# A minibinder on the helical face of a DUF7793 domain

The target is a DUF7793 domain-containing protein from Oceanospirillales. The surface covered by the 64-residue binder is largely hydrophobic, formed by helices and neighbouring loops. All structures and binding outcomes here are computed, not measured.

Target sequence: MAMGDRPVSWLTEDGILCHDLTGYRHLSMDLIRYLSRQHVLLTDGRPARVMVLADDLLTVDFEVQLFASRAWVSKLIASLAVVCHSFVIQHLTSMFISYHAPSYPVRVFTCRQEAEDWSRSVTEPDKR

Starting binder: MKTRKEKLLEPMEELLDEMEKKGVPKEYAENFLEYLKHYSKPFKNNPRFEEVFERAKRLLRRLQ

Predicted starting complex, target first:
């Protein structure tokens, strides 16, 4: 995580957990640990549909994909929408899905509204 | 039907194809090579993966 800079995270009225990574070029383990803590704080440790605004993201630590596939993390994520235009991030996401096979649906979007609409279509985790 | 390893090779190859064709900053190739290093053990003796790995190393040398 960059010292002095922190991404903005919030919970929508519809219960979608949003992380705005504008200005972040790299998703490091320090950054993902910070986002995980925000998840727990904002949702009281409950599962949530997650949307990440990642238009500036260029690279991702390999260990982040391992982290995101761990059982306890997967239990907190009902769905993951990634908003980006980067072909690198699109393909890294495909590698994540193909090799780690997370238990939650993952989709990439270039339009934030489509990502929000998709996230709302996923069944709210508290009603499972 | 493709195995999980075969499904991983496709996006690796596609990403490498695009990086070679479009040209990318060196950092992108460095990040990708780190991913390939982590996969070298599970893909041990896989000729398709070995070719991807060699292509990625060549790409990084050209960008330096």
């Amino acid at each position: 995580m960059a010292m002095g800079d922190r991404p903005v995270s919030w919970l929508t009225e519809d219960g979608i957990l949003c992380h705005d990574l504008t200005g972040y070029r790299h998703l490091s383990m320090d950054l993902i640990r910070y986002l995980s803590r925000q998840h727990v704080l904002l949702t009281d440790g409950r599962p949530a549909r997650v949307m990440v605004l990642a238009d500036d993201l260029l690279t991702v630590d390999f260990e982040v994909q391992l982290f995101a596939s761990r059982a306890w993390v997967s239990k907190l994520i009902a769905s993951l929408a990634v908003v980006c235009h980067s072909f690198v991030i699109q393909h890294l996401t495909s590698m994540f899905i193909s090799y780690h096979a997370p238990s939650y649906p993952v989709r990439v979007f270039t339009c934030r509204q489509e990502a929000e609409d998709w996230s709302r279509s996923v069944t709210e985790p508290d009603k499972r | 039907m493709k195995t999980r390893k075969e499904k991983l090779l496709e996006p690796m190859e596609e990403l490498l194809d695009e990086m070679e064709k479009k040209g990318v900053p060196k950092e992108y190739a460095e990040n990708f090579l780190e991913y390939l290093k982590h996969y070298s053990k599970p893909f041990k003796n896989n000729p398709r993966f070995e070719e991807v790995f060699e292509r990625a190393k060549r790409l990084l040398r050209r960008l330096q």

The binder's first helix lies along the target's Phe87, His91, Met95 and Tyr99, while its second reaches the stretch from Leu58 to Gln65. Each variant is compared with the reference, the best design so far. Edited residues always belong to the binder, and the residues they touch to the target.

## The second helix and the rim around Phe87

Problem: Glu18 rests on Phe87, Asn31 touches Thr59 and hydrogen-bonds to the Val60 backbone, and Tyr39 meets Phe62 and Tyr99. Does E18R+N31S+Y39M gain or lose affinity?

Solution: It loses predicted affinity, with no reliable binding pose. Serine may be too short for the hydrogen bond, and methionine lacks a ring, but the edits cannot be separated.

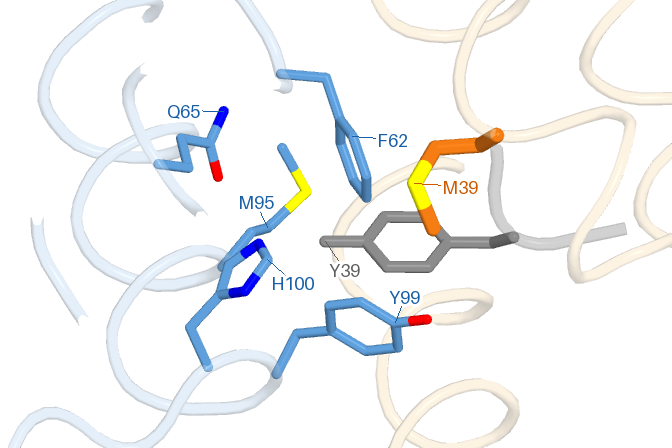
Y39M near the target's Phe62 and Tyr99, with the old side chain gray, the new one orange and target residues blue. In every panel, a dashed line is a polar contact in that particular model; the text counts only contacts that most of the models share.

Problem: Lys7 grazes Ser98. Tyr35 hydrogen-bonds to the Val60 backbone and contacts Asp61, Phe62, Gln65, Leu92 and Met95. Does K7E+Y35V do anything to binding?

Solution: Yes, it greatly weakens predicted binding, leaving the pose uncertain. Valine probably cannot fill the tyrosine's space, though the charge reversal may contribute.

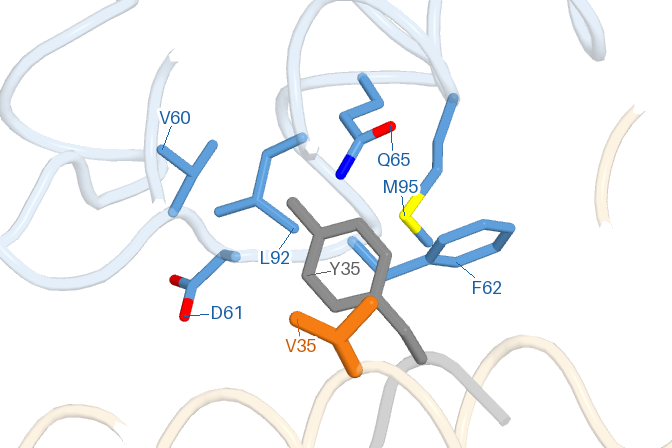
Y35V among the target's Val60, Phe62, Leu92 and Met95.

Problem: Lys7 skims Ser98, and Lys22 leans on Phe87. What is K7F+K22R likely to do to binding?

Solution: Likely diminish it. No dependable pose emerges, and these peripheral contacts do not explain the loss.

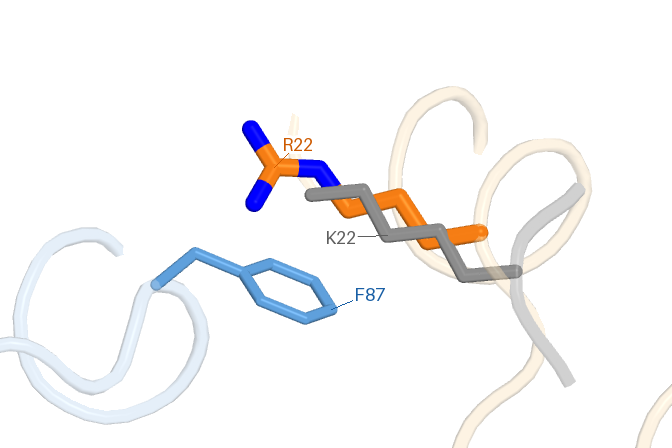
K22R beside the target's Phe87.

Problem: Val24 brushes Phe87, Glu27 brushes Thr59, and Tyr28 sits against Leu58 and Val88. Is affinity gained or lost with V24L+E27Q+Y28F?

Solution: The model predicts a loss and cannot place the binder securely. Even these conservative edits remove a charge and a hydroxyl, either of which might matter.

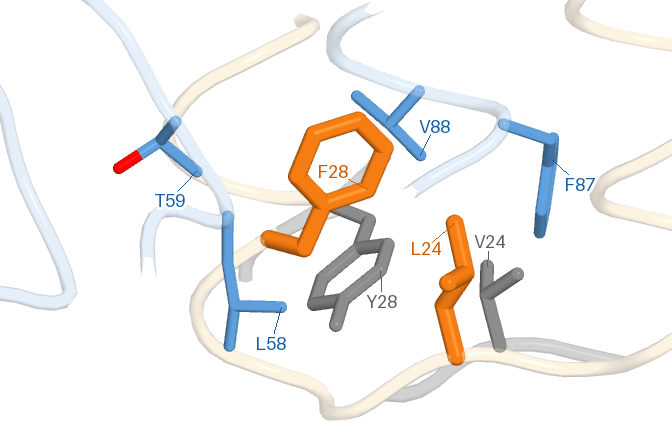
Y28F and V24L near the target's Leu58, Phe87 and Val88.

Problem: Glu18 and Lys22 both touch Phe87, while Tyr39 spans Phe62 and Tyr99. Does E18W+K22L+Y39I affect binding?

Solution: Yes, it is predicted to weaken it, and the pose is unresolved. Extra hydrophobicity near Phe87 may not compensate for losing the ring at 39.

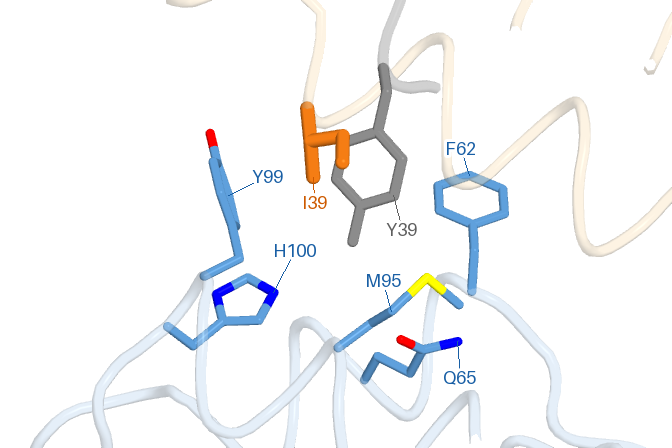
Y39I near the target's Phe62 and Tyr99.

## The first helix and its neighbours

Problem: Arg4 lies against Tyr99, Pro11 against Ser94 and Met95, and His38 against Phe62. What should R4P+P11V+H38G do to binding?

Solution: Likely enhance it, so this variant becomes the reference. Val11 keeps both contacts and adds His91, while Pro4 only grazes Ser98 and Gly38 hardly reaches Phe62. Replacing a mid-helix proline plausibly steadies the helix, although no edit is tested alone.

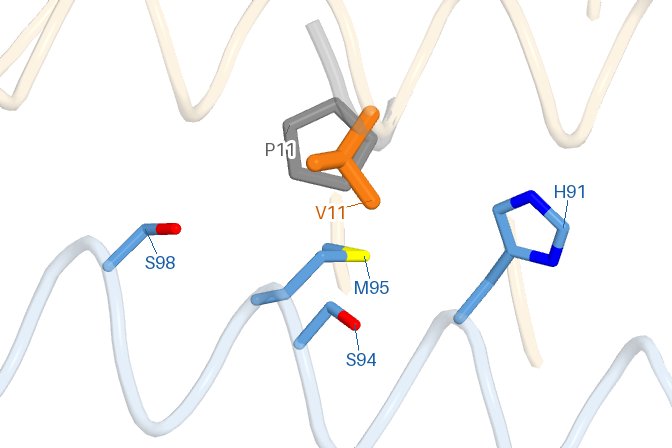
P11V against the target's His91, Ser94 and Met95.

Problem: Lys7 and Glu14 lightly touch Ser98 and His91, respectively. Does K7S+E14Y gain or lose affinity?

Solution: Predicted affinity falls sharply, with no trustworthy pose. Such light contacts do not account for so large a drop.

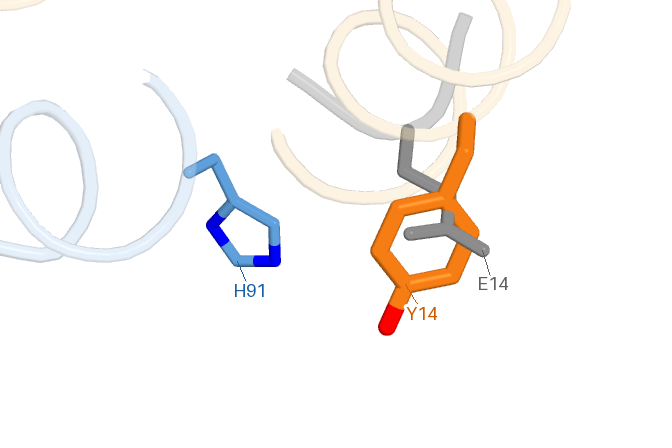
E14Y beside the target's His91.

Problem: Leu15 nestles among Phe87, Val88 and His91. Does L15V change binding at all?

Solution: Yes, this single edit severely weakens predicted binding, and the pose becomes doubtful. Valine is shorter and less suited to helices, so it probably underfills this site.

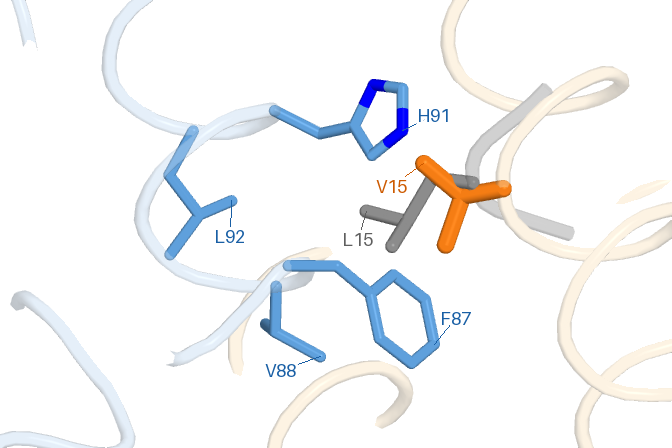
L15V among the target's Phe87, Val88 and His91.

Problem: Val11 contacts His91, Ser94 and Met95, while Gly38 skims Phe62. What is V11Y+G38R likely to do?

Solution: Likely diminish binding greatly. No convincing complex forms, perhaps because the much larger side chains crowd the target.

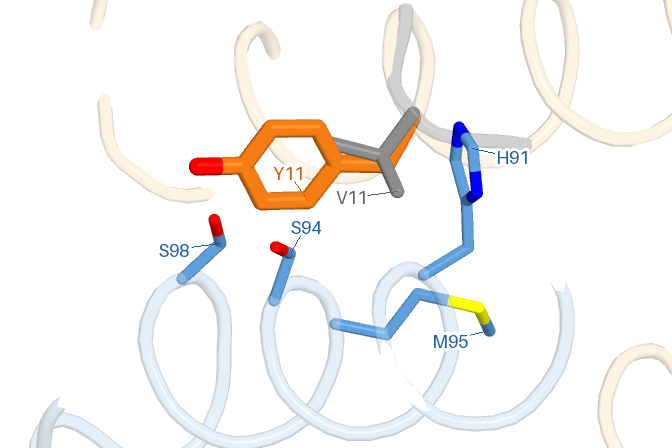
V11Y, laid onto the reference's pose, near the target's His91, Ser94 and Met95.

Problem: Met19 touches Phe87, Glu27 now forms a salt bridge with Arg25, and Glu34 has no lasting partner. Does M19E+E27T+E34Y raise or lower affinity?

Solution: It lowers predicted affinity steeply, leaving the binder's placement unclear. A charge against Phe87 and the removal of the salt bridge are both plausible causes.

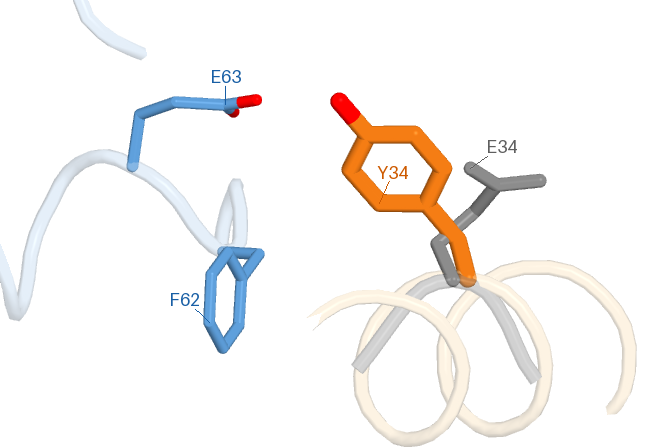
E34Y, laid onto the reference's pose, near the target's Phe62 and Glu63.

Problem: Pro4 grazes Ser98, Met12 meets Met95, and Tyr39 contacts Phe62, Met95 and Tyr99. Does P4F+M12E+Y39F do anything to binding?

Solution: Yes, predicted binding is much weaker, without a settled pose. Burying glutamate against Met95 would be costly, though any of the edits could contribute.

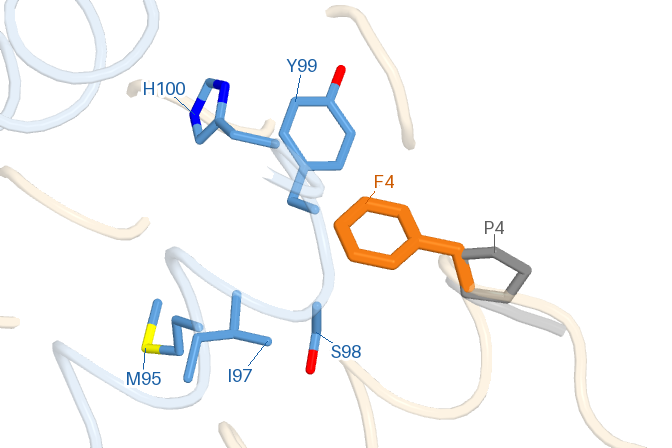
P4F, laid onto the reference's pose, near the target's Ser98 and Tyr99.

Problem: Leu15 fits against Phe87, Val88 and His91, and Glu18 also touches Phe87. What should we expect of L15M+E18I?

Solution: Likely a large loss of binding, with no credible pose. Together with L15V, this suggests that leucine's shape matters, although E18I clouds the comparison.

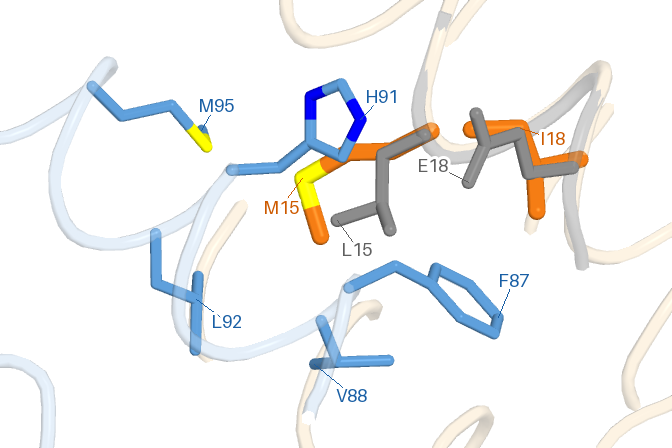
L15M and E18I near the target's Phe87, Val88 and His91.

## The aromatic cluster and the connecting loop

Problem: Leu8 rests on Met95 and Tyr99, and Tyr39 touches both as well as Phe62. Does L8A+Y39F gain or lose affinity?

Solution: It gains substantially in predicted affinity and becomes the reference. Ala8 and Phe39 keep the same partners. The binder's Lys7, Glu27 and Phe43 now settle against the target's Ser98, Leu58 and Tyr99, respectively, while the binder's Phe32 leaves Met95. Trimming both side chains may let the helices seat more closely. Y39F also appears in the preceding loss with P4F and M12E, so its effect depends on its companions or is outweighed by them.

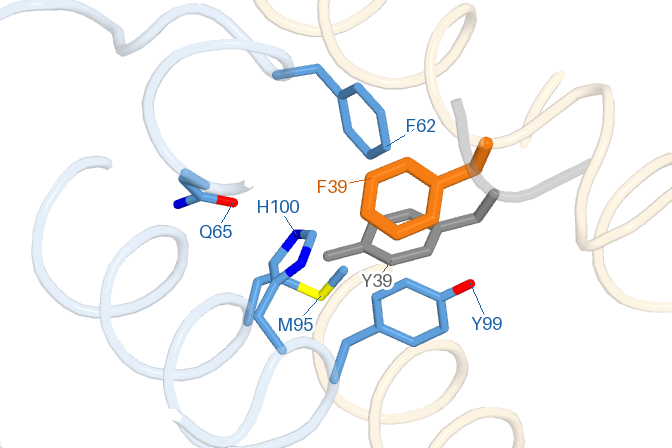
Y39F among the target's Phe62, Met95 and Tyr99.

Problem: Gly38 only just reaches Phe62. Does G38Q affect binding?

Solution: Yes, it weakens predicted binding. Gln38 packs against Phe62, but the binder's Tyr35 loses its own contact with that ring. The larger residue seems to displace a more useful interaction, consistent with the results for histidine and arginine here.

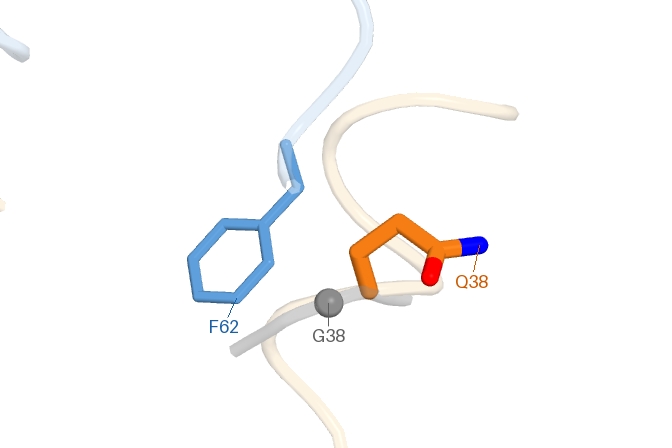
G38Q beside the target's Phe62.

Problem: Pro25, in the loop between the binder's helices, has no persistent target contact. What is P25E likely to do to binding?

Solution: Likely enhance it, and the edit joins the reference. Glu25 has no stable partner either, so contacts do not explain the gain. A more relaxed loop or distant attraction to the target's Arg25 might contribute.

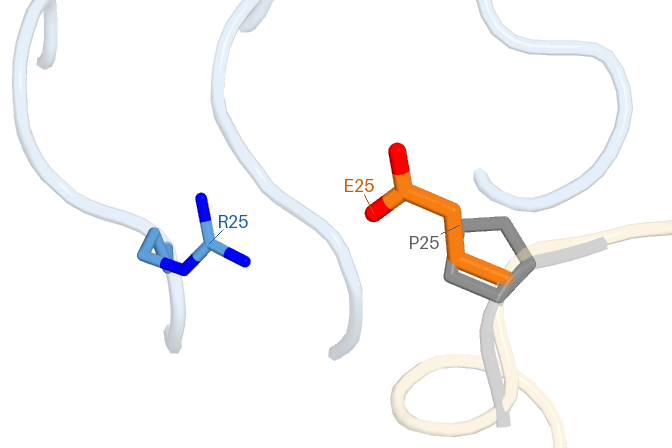
P25E near the target's Arg25.

Problem: Lys22 touches Phe87. Tyr35 contacts Phe62, Leu92 and Met95 and now hydrogen-bonds to Gln65. Is affinity gained or lost with K22E+Y35W?

Solution: Much of it is predicted to be lost, along with any clear pose. Tryptophan is bulkier and lacks the hydroxyl, so it may fit poorly, but the charge reversal could also be responsible.

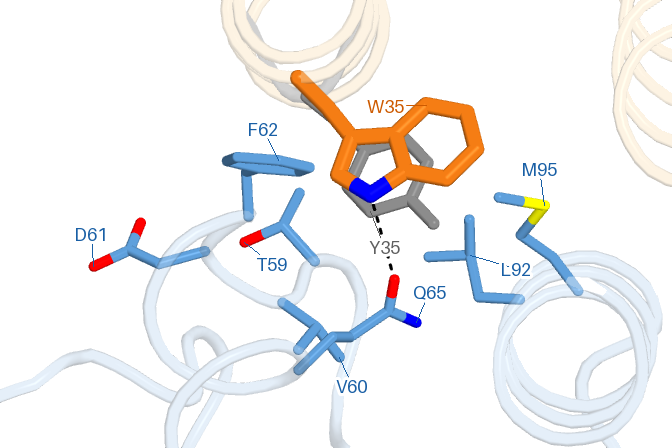
Y35W among the target's Phe62, Gln65, Leu92 and Met95.

## The whole interface

The best design carries R4P+L8A+P11V+P25E+H38G+Y39F. Its interface is modelled with confidence, and its predicted binding is far better than the starting binder's.

Final binder: MKTPKEKALEVMEELLDEMEKKGVEKEYAENFLEYLKGFSKPFKNNPRFEEVFERAKRLLRRLQ

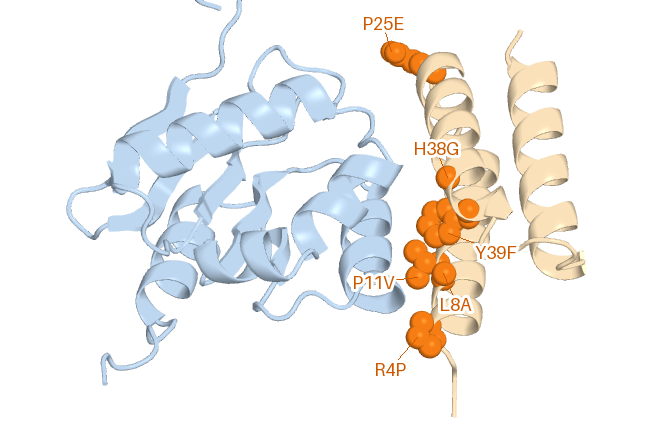
The final complex, with the target pale blue, the binder pale orange and side chains that differ from the start as orange spheres.

The predictions favor a closely fitted hydrophobic core. On the binder's first helix, that means leucine at 15 against the target's Phe87, Val88 and His91, compact residues at 8 and 11 over Met95, and nonpolar side chains at 12 and 19. On the second, they favor tyrosine at 35 to pack and hydrogen-bond to Gln65, phenylalanine at 39 between Phe62 and Tyr99, and glycine at 38 to leave room. At the edge, the binder keeps Tyr28 against Leu58 and Val88, and Glu27 paired with the target's Arg25, with glutamate preferred at loop position 25.

They disfavor shortening the binder's Leu15, resizing Tyr35, adding bulk at 11 or 38, and placing charge at 12 or 19. Only the preferences at 15, 25 and 38 rest on single edits; the others are inferred from combined edits and modelled contacts.